# Designing a minibinder against the Prp protease

Our target was the ribosomal processing cysteine protease Prp from Clostridia.

Target sequence: MIKVEFFVDAGDNIRGFSIKGHAEYAEYGRDIVCAAVSAVSQTAVIGLQKLLGKKPEVFQEKGKLVCMLPKDLDGEERKIGEVVFKTMYYGLEAIKNEYEGYLSLIWRRCES

Starting binder sequence: HFRRRYRSIARFFGLDDEELKDFIEALKDPKIAMALLGLFRVMAKNLDLTKEQKEELRDILREIKDIVKENMDNPDEIVDAIDEIMDILAQ

Backbone model:
Amino acid sequence: MIKVEFFVDAGDNIRGFSIKGHAEYAEYGRDIVCAAVSAVSQTAVIGLQKLLGKKPEVFQEKGKLVCMLPKDLDGEERKIGEVVFKTMYYGLEAIKNEYEGYLSLIWRRCES
Amino acid sequence: HFRRRYRSIARFFGLDDEELKDFIEALKDPKIAMALLGLFRVMAKNLDLTKEQKEELRDILREIKDIVKENMDNPDEIVDAIDEIMDILAQ
């Protein structure tokens, strides 16, 4: 199962996301659910890197991707981040609804 | 050869041959295709892209359109979305 978590702060600002695990829809290297989640998430990260003056913090290793917005974004950059993350979320939600049991998609409240 | 035919996709996403096959197979699903195109639309509308960067995205979108036309039962909505994004990038 792929676990996708979107992080929101106390003001309901989207702070970032983490993606961990494998869908196990098919054998490794033949898994369309993993490919779909990777394509959507990678496009979102690339978009944020090009759209924001202050770049997101990105950590990536095998089976794990984390992307977090800088804390000091201005109002315009926050809106850009929100639109990108919401678009990513709705895309992943559509995938989750078609491939139930292979993708979990949750919102998580962070302290700061 | 898949990599030659879809080299813009392979380069943009950093895909080897097996990953590219998975990507192409995933794009046969209209919901997956539309999710990805939503993000390309955001990029096209909001990025101050160079002429070269715009052409790279248009090349990726042409490759996606070929996949969709060849593999989906009812590609019209997805093709229309691709064409809209390509028009934004042409401006």

Every structure and outcome here was predicted by computation, and none was measured in an experiment.

## Helix 3 and the loop leading into it

We began with D29S/A35H. The binder's Asp29, in a loop, hydrogen-bonded to target Tyr99 while sitting near the like-charged Glu98. Its Ala35, on helix 3, rested against target Gly91.

The pair was predicted to be very harmful, and the binder could no longer be placed reliably. Glycine lets a neighbouring helix come very close, so histidine may not have fitted, although either substitution could have been responsible.

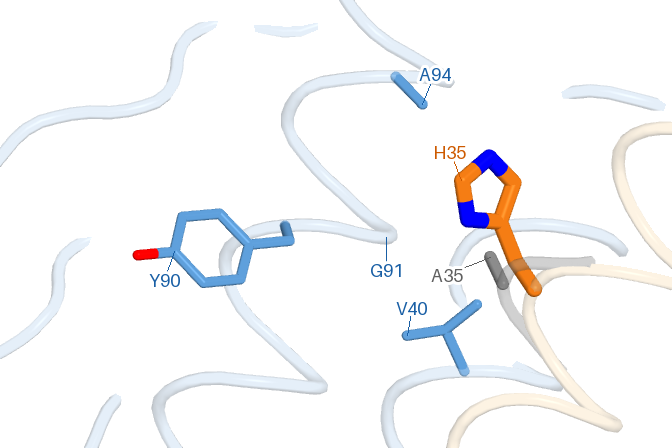
A35H beside target Tyr90, Gly91 and Ala94, with the old side chain in gray, the new one in orange and target residues in blue. These views use one predicted model apiece and draw its polar contacts as dashes; the text goes by what most predictions agree on, which may be fewer bonds.

Back on the starting sequence came D29R/L36F. This reversed the charge of the loop residue bonded to target Tyr99 and enlarged a helix 3 leucine that touched target Ala39 and Thr43.

The design ranked lower, with its binding arrangement uncertain. You might have expected arginine to suit target Glu98, but any attraction was perhaps outweighed by losing the aspartate or by crowding from the ring.

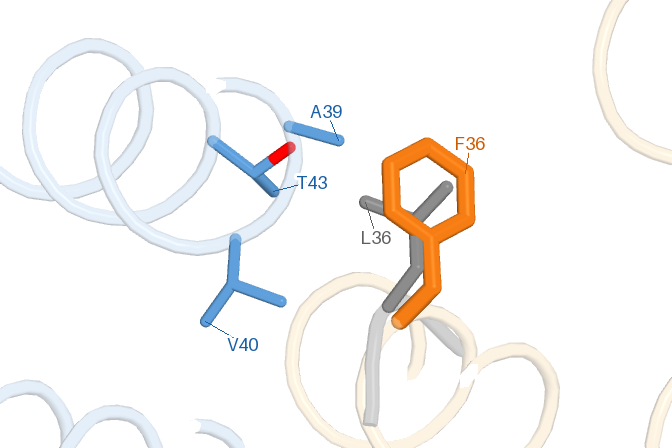
L36F with target Ala39, Val40 and Thr43.

Then came D29S alone, replacing the carboxylate near target Glu98 and Tyr99 with a small, neutral hydroxyl.

It was a predicted loss, again without a dependable model of the complex. Aspartate's hydrogen bond, or its influence on the loop's shape, may have been worth more than the repulsion cost. The loss was milder than with D29S/A35H, suggesting that the histidine had done additional damage.

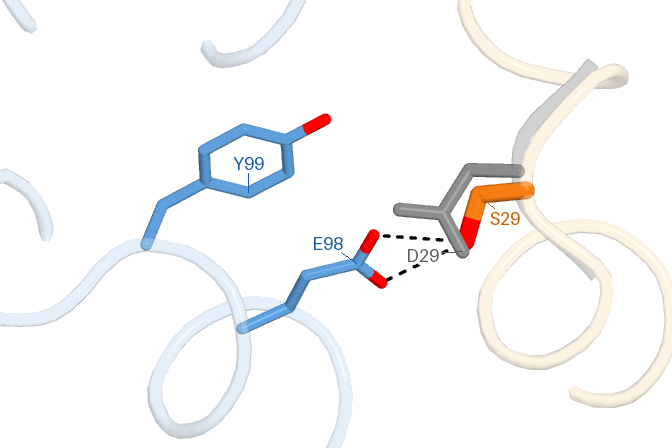
D29S with target Glu98 and Tyr99.

## The hydrophobic face and its edges

F13M took us to binder helix 1, where Phe13 lay against target Ala39.

The modelled interface deteriorated, and the new contacts could not be read with confidence. Methionine is hydrophobic too, but its flexible chain may have supported this patch less well than a rigid ring.

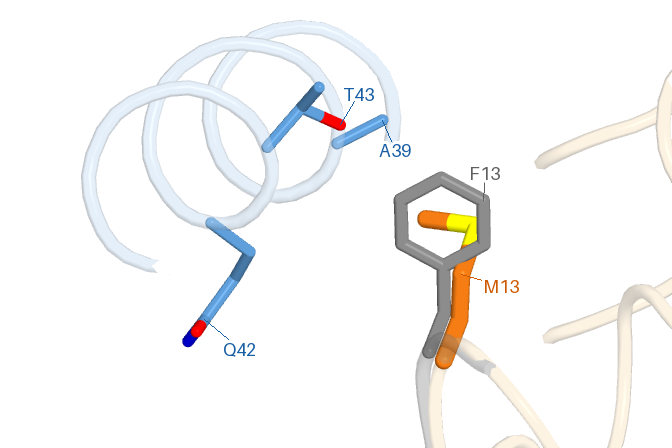
F13M, overlaid on the earlier design's pose, with target Ala39, Gln42 and Thr43.

I32A/L47V shortened two binder side chains. Ile32, on helix 3, nestled among target Ala36, Ile95 and Tyr99, while the loop residue Leu47 met target Leu51.

This was predicted to be harmful, and no clear placement emerged. Trimming hydrophobic side chains tends to leave gaps, which was a plausible explanation at either site.

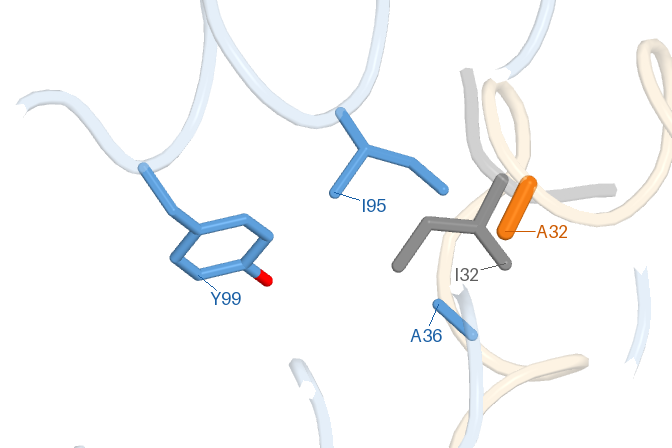
Binder I32A with target Ala36, Ile95 and Tyr99.

Next was F13V/E25V, still on the starting sequence. Binder Phe13 touched target Ala39, and binder Glu25, on helix 2, leaned on the target's Ile32.

The result was a large predicted loss, with the binder's position in doubt. Valine is short and branches right beside the backbone, which helices tolerate poorly, so both reach and helix stability may have suffered.

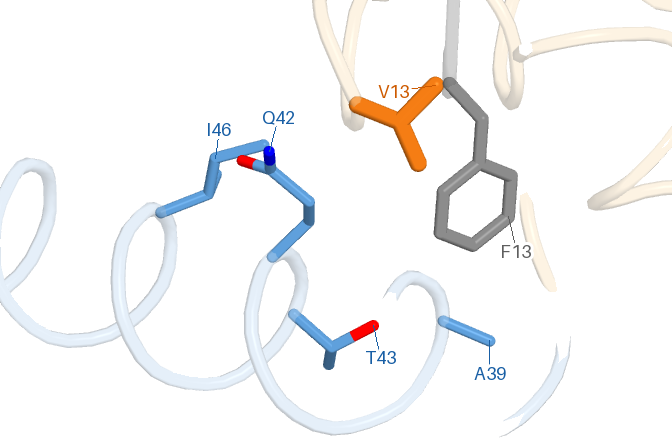
F13V with target Ala39, Gln42, Thr43 and Ile46.

What about F13L/Q53M? Leucine replaced the ring over target Ala39, and methionine replaced a helix 4 glutamine that only grazed target Lys50.

The modelled interface improved greatly. Binder Leu13 kept the contact with target Ala39, and Met53 now lay against target Lys50. Leucine is comfortable in helices, and methionine can pack along the hydrocarbon stem of a lysine, so either could have contributed. Both were carried forward in the best design so far.

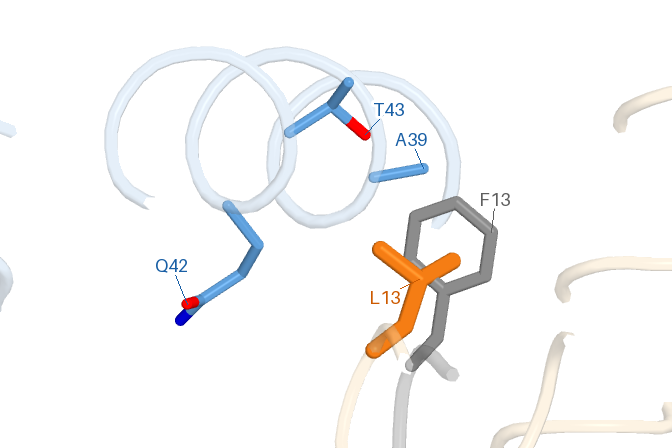
F13L with target Ala39, Gln42 and Thr43.

## The polar rim

On that background, D29E/N46A lengthened the binder's acidic side chain near target Glu98 and trimmed a helix 3 asparagine that touched target Leu51.

The design ranked lower. Binder Glu29 still faced a like charge but made no hydrogen bond to target Tyr99, and Ala46 scarcely reached target Leu51. A salt bridge appeared between binder Glu56 and target Lys50, apparently too little to compensate.

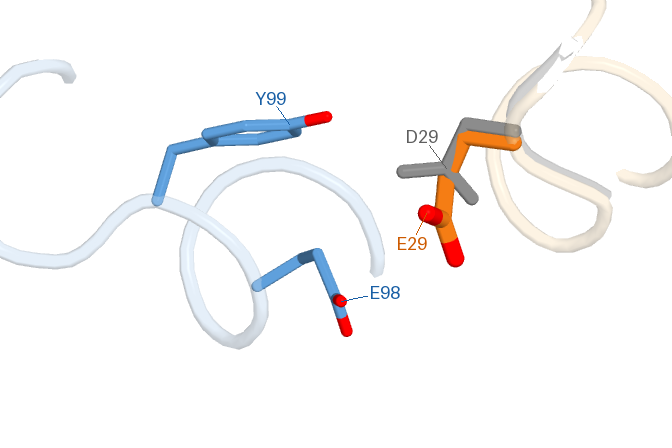
D29E with target Glu98 and Tyr99.

In A26F/K31R, the old alanine on helix 2 sat against the target's Ile32, and the old lysine on helix 3 just brushed target Ala94 and Glu98.

The predicted loss was large, and the complex had no trustworthy arrangement. Since arginine preserved the charge, a bulky ring in alanine's space was the more obvious suspect, but the two were never tested separately.

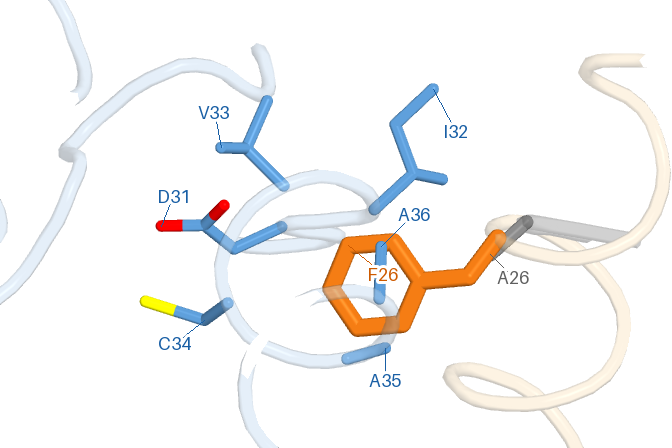
A26F, overlaid on the earlier design's pose, with the target stretch from Asp31 to Ala36.

## Around the target helix carrying Ala39 and Thr43

L13I/F23M changed two binder residues, on helices 1 and 2, that both rested on target Ala39.

It ranked far below the best design so far. Yet both new side chains still touched that alanine, and Ile13 also reached target Gln42. The contacts did not explain the result; isoleucine's branching or the missing ring may have disturbed the binder's own packing.

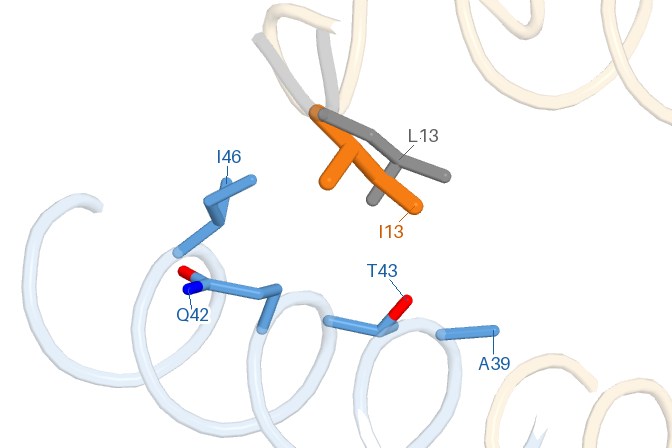
L13I with target Ala39, Gln42, Thr43 and Ile46.

L13A/D29P cut back the binder's leucine over target Ala39 and put proline in place of the loop aspartate bonded to target Tyr99.

Together they were predicted to be very harmful, leaving the binding mode unresolved. Alanine may have been too short, while proline offered no side-chain hydrogen bond and could have reshaped the loop.

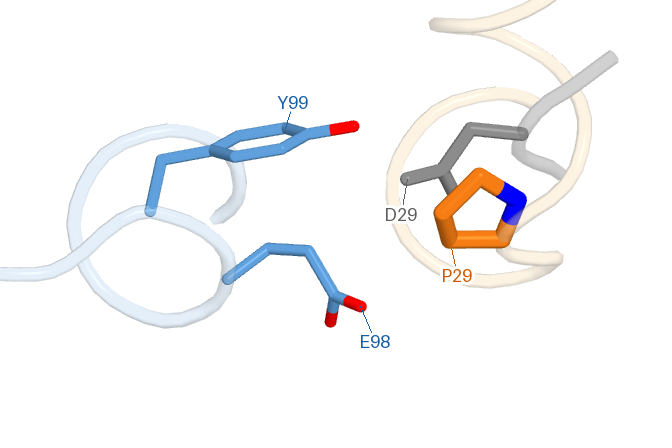
D29P with target Glu98 and Tyr99.

F12M was a single substitution on helix 1, where the binder's Phe12 covered target Thr43 and Ile46.

The modelled interface deteriorated sharply. Met12 held on to target Ile46 but not Thr43, and the binder's Ile32 lost touch with target Ile95. Salt bridges formed from binder Lys31 to target Glu98 and from binder Glu56 to target Lys50, but these seemed a poor exchange for close packing.

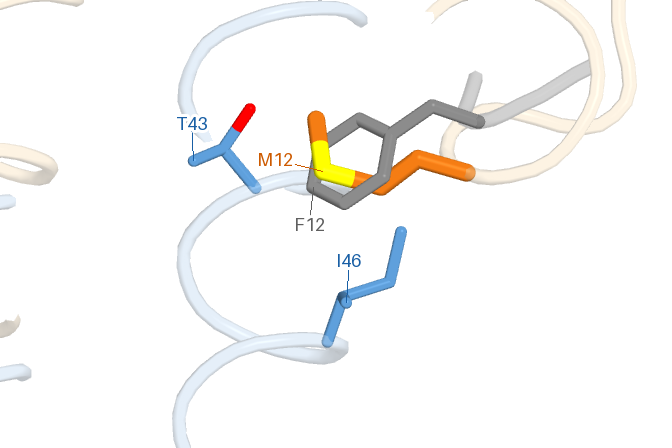
F12M with target Thr43 and Ile46.

And what if the ring stayed? F12Y added only a hydroxyl to the side chain lying on target Thr43 and Ile46.

That, too, was a large predicted loss. Tyr12 touched the same target residues, so the contacts offered no explanation. One possibility was the cost of bringing a polar group into a largely nonpolar spot.

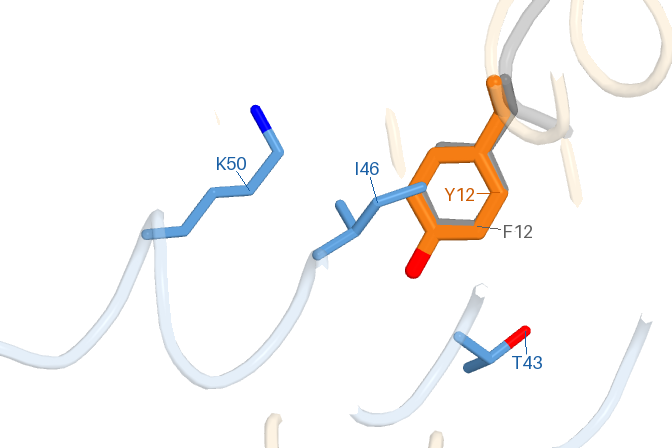
F12Y with target Thr43, Ile46 and Lys50.

D22E/L36Y lengthened a helix 2 aspartate that lay against target Arg30 and replaced the helix 3 leucine on target Ala39 and Thr43.

This design ranked far lower and could not be positioned with any certainty. Both designs with a ring at binder position 36 had now lost ground, hinting at limited room, though each carried another substitution.

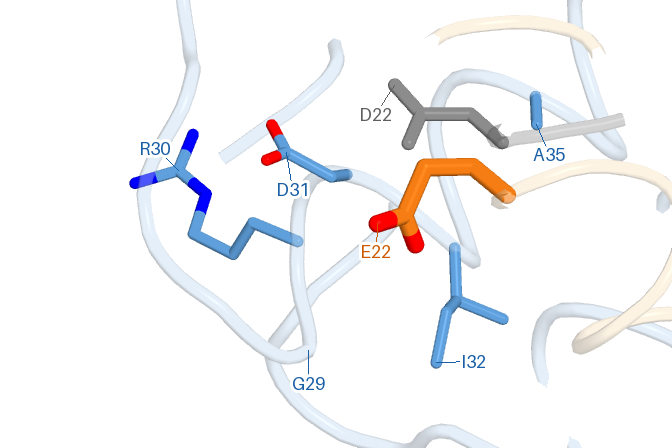
D22E with target Arg30, Asp31 and Ile32.

## From helix 3 to helix 4

A35Q/M53Q enlarged the binder's alanine facing target Gly91 and returned the methionine on target Lys50 to its original glutamine.

The pair was predicted to be very harmful, with no reliable contacts to inspect. Like histidine earlier, glutamine may have been too large opposite the glycine, and giving up Met53 may have added to the cost.

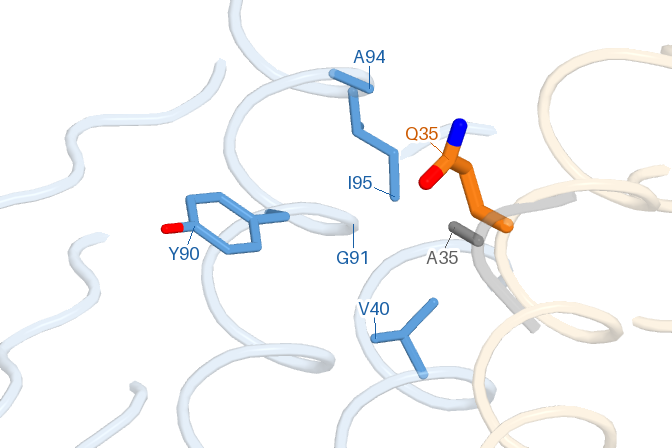
A35Q with target Tyr90, Gly91, Ala94 and Ile95.

With F13L/Q53M still the best design so far, L49E put a charge on a binder loop residue that made only glancing contact with target Leu51.

This was a predicted gain, and it was kept. Glu49 had no persistent target partner, but binder Glu56 formed its salt bridge with target Lys50, while binder Asp22 lost its contact with target Arg30. That bridge had also appeared in lower-ranked designs, so it was unlikely to be the whole story. Glutamate may simply have suited a water-facing loop better than leucine.

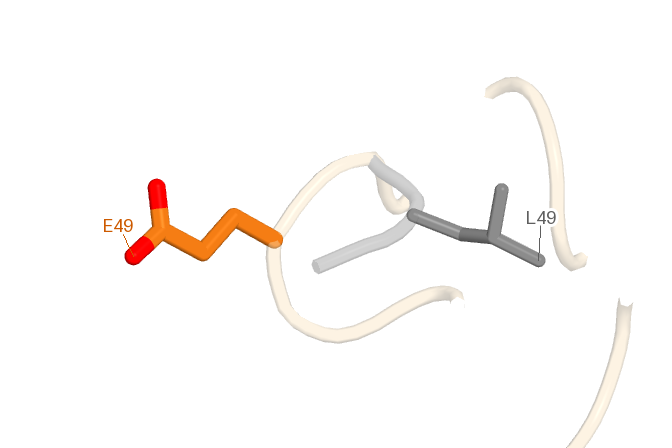
L49E, with the old binder overlaid on the new pose and no target residue near enough to be drawn.

## The interface as a whole

The best design overall was F13L/L49E/Q53M, which ranked far higher than the start and had a confidently predicted interface.

Final binder sequence: HFRRRYRSIARFLGLDDEELKDFIEALKDPKIAMALLGLFRVMAKNLDETKEMKEELRDILREIKDIVKENMDNPDEIVDAIDEIMDILAQ

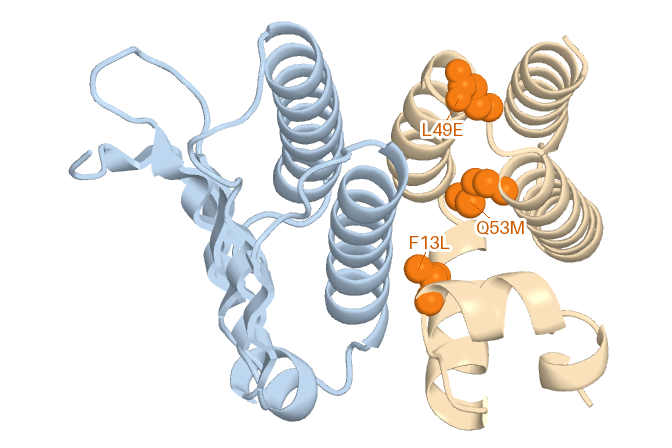
The final complex, with the target in pale blue, the binder in pale orange and the side chains that differ from the start as orange spheres.

So what did this target want? The predictions favored a closely fitted hydrophobic face built around binder helix 3. Its Ile32 met target Ala36, Ile95 and Tyr99, its Leu36 covered target Ala39 and Thr43, and its small Ala35 faced target Gly91. Binder Leu39 sat among target Val40, Thr43, Ala44, Thr87 and Met88, with binder Phe40, Val42 and Met43 extending the surface, although these four were never varied.

Around that helix, single substitutions supported keeping phenylalanine at binder position 12, keeping aspartate at 29 beside target Tyr99, and placing glutamate at 49. Leucine at 13 and methionine at 53, against target Ala39 and Lys50, were favored as a pair.

The predictions disfavored methionine or tyrosine at binder position 12, methionine at 13 and serine at 29. More tentatively, because the evidence came from paired substitutions, they argued against added bulk at 26, 35 and 36, shorter side chains at 32 and 47, and small or beta-branched residues at 13. Overall, they favored preserving the hydrophobic fit and the loop's hydrogen bond over trading them for salt bridges at the rim.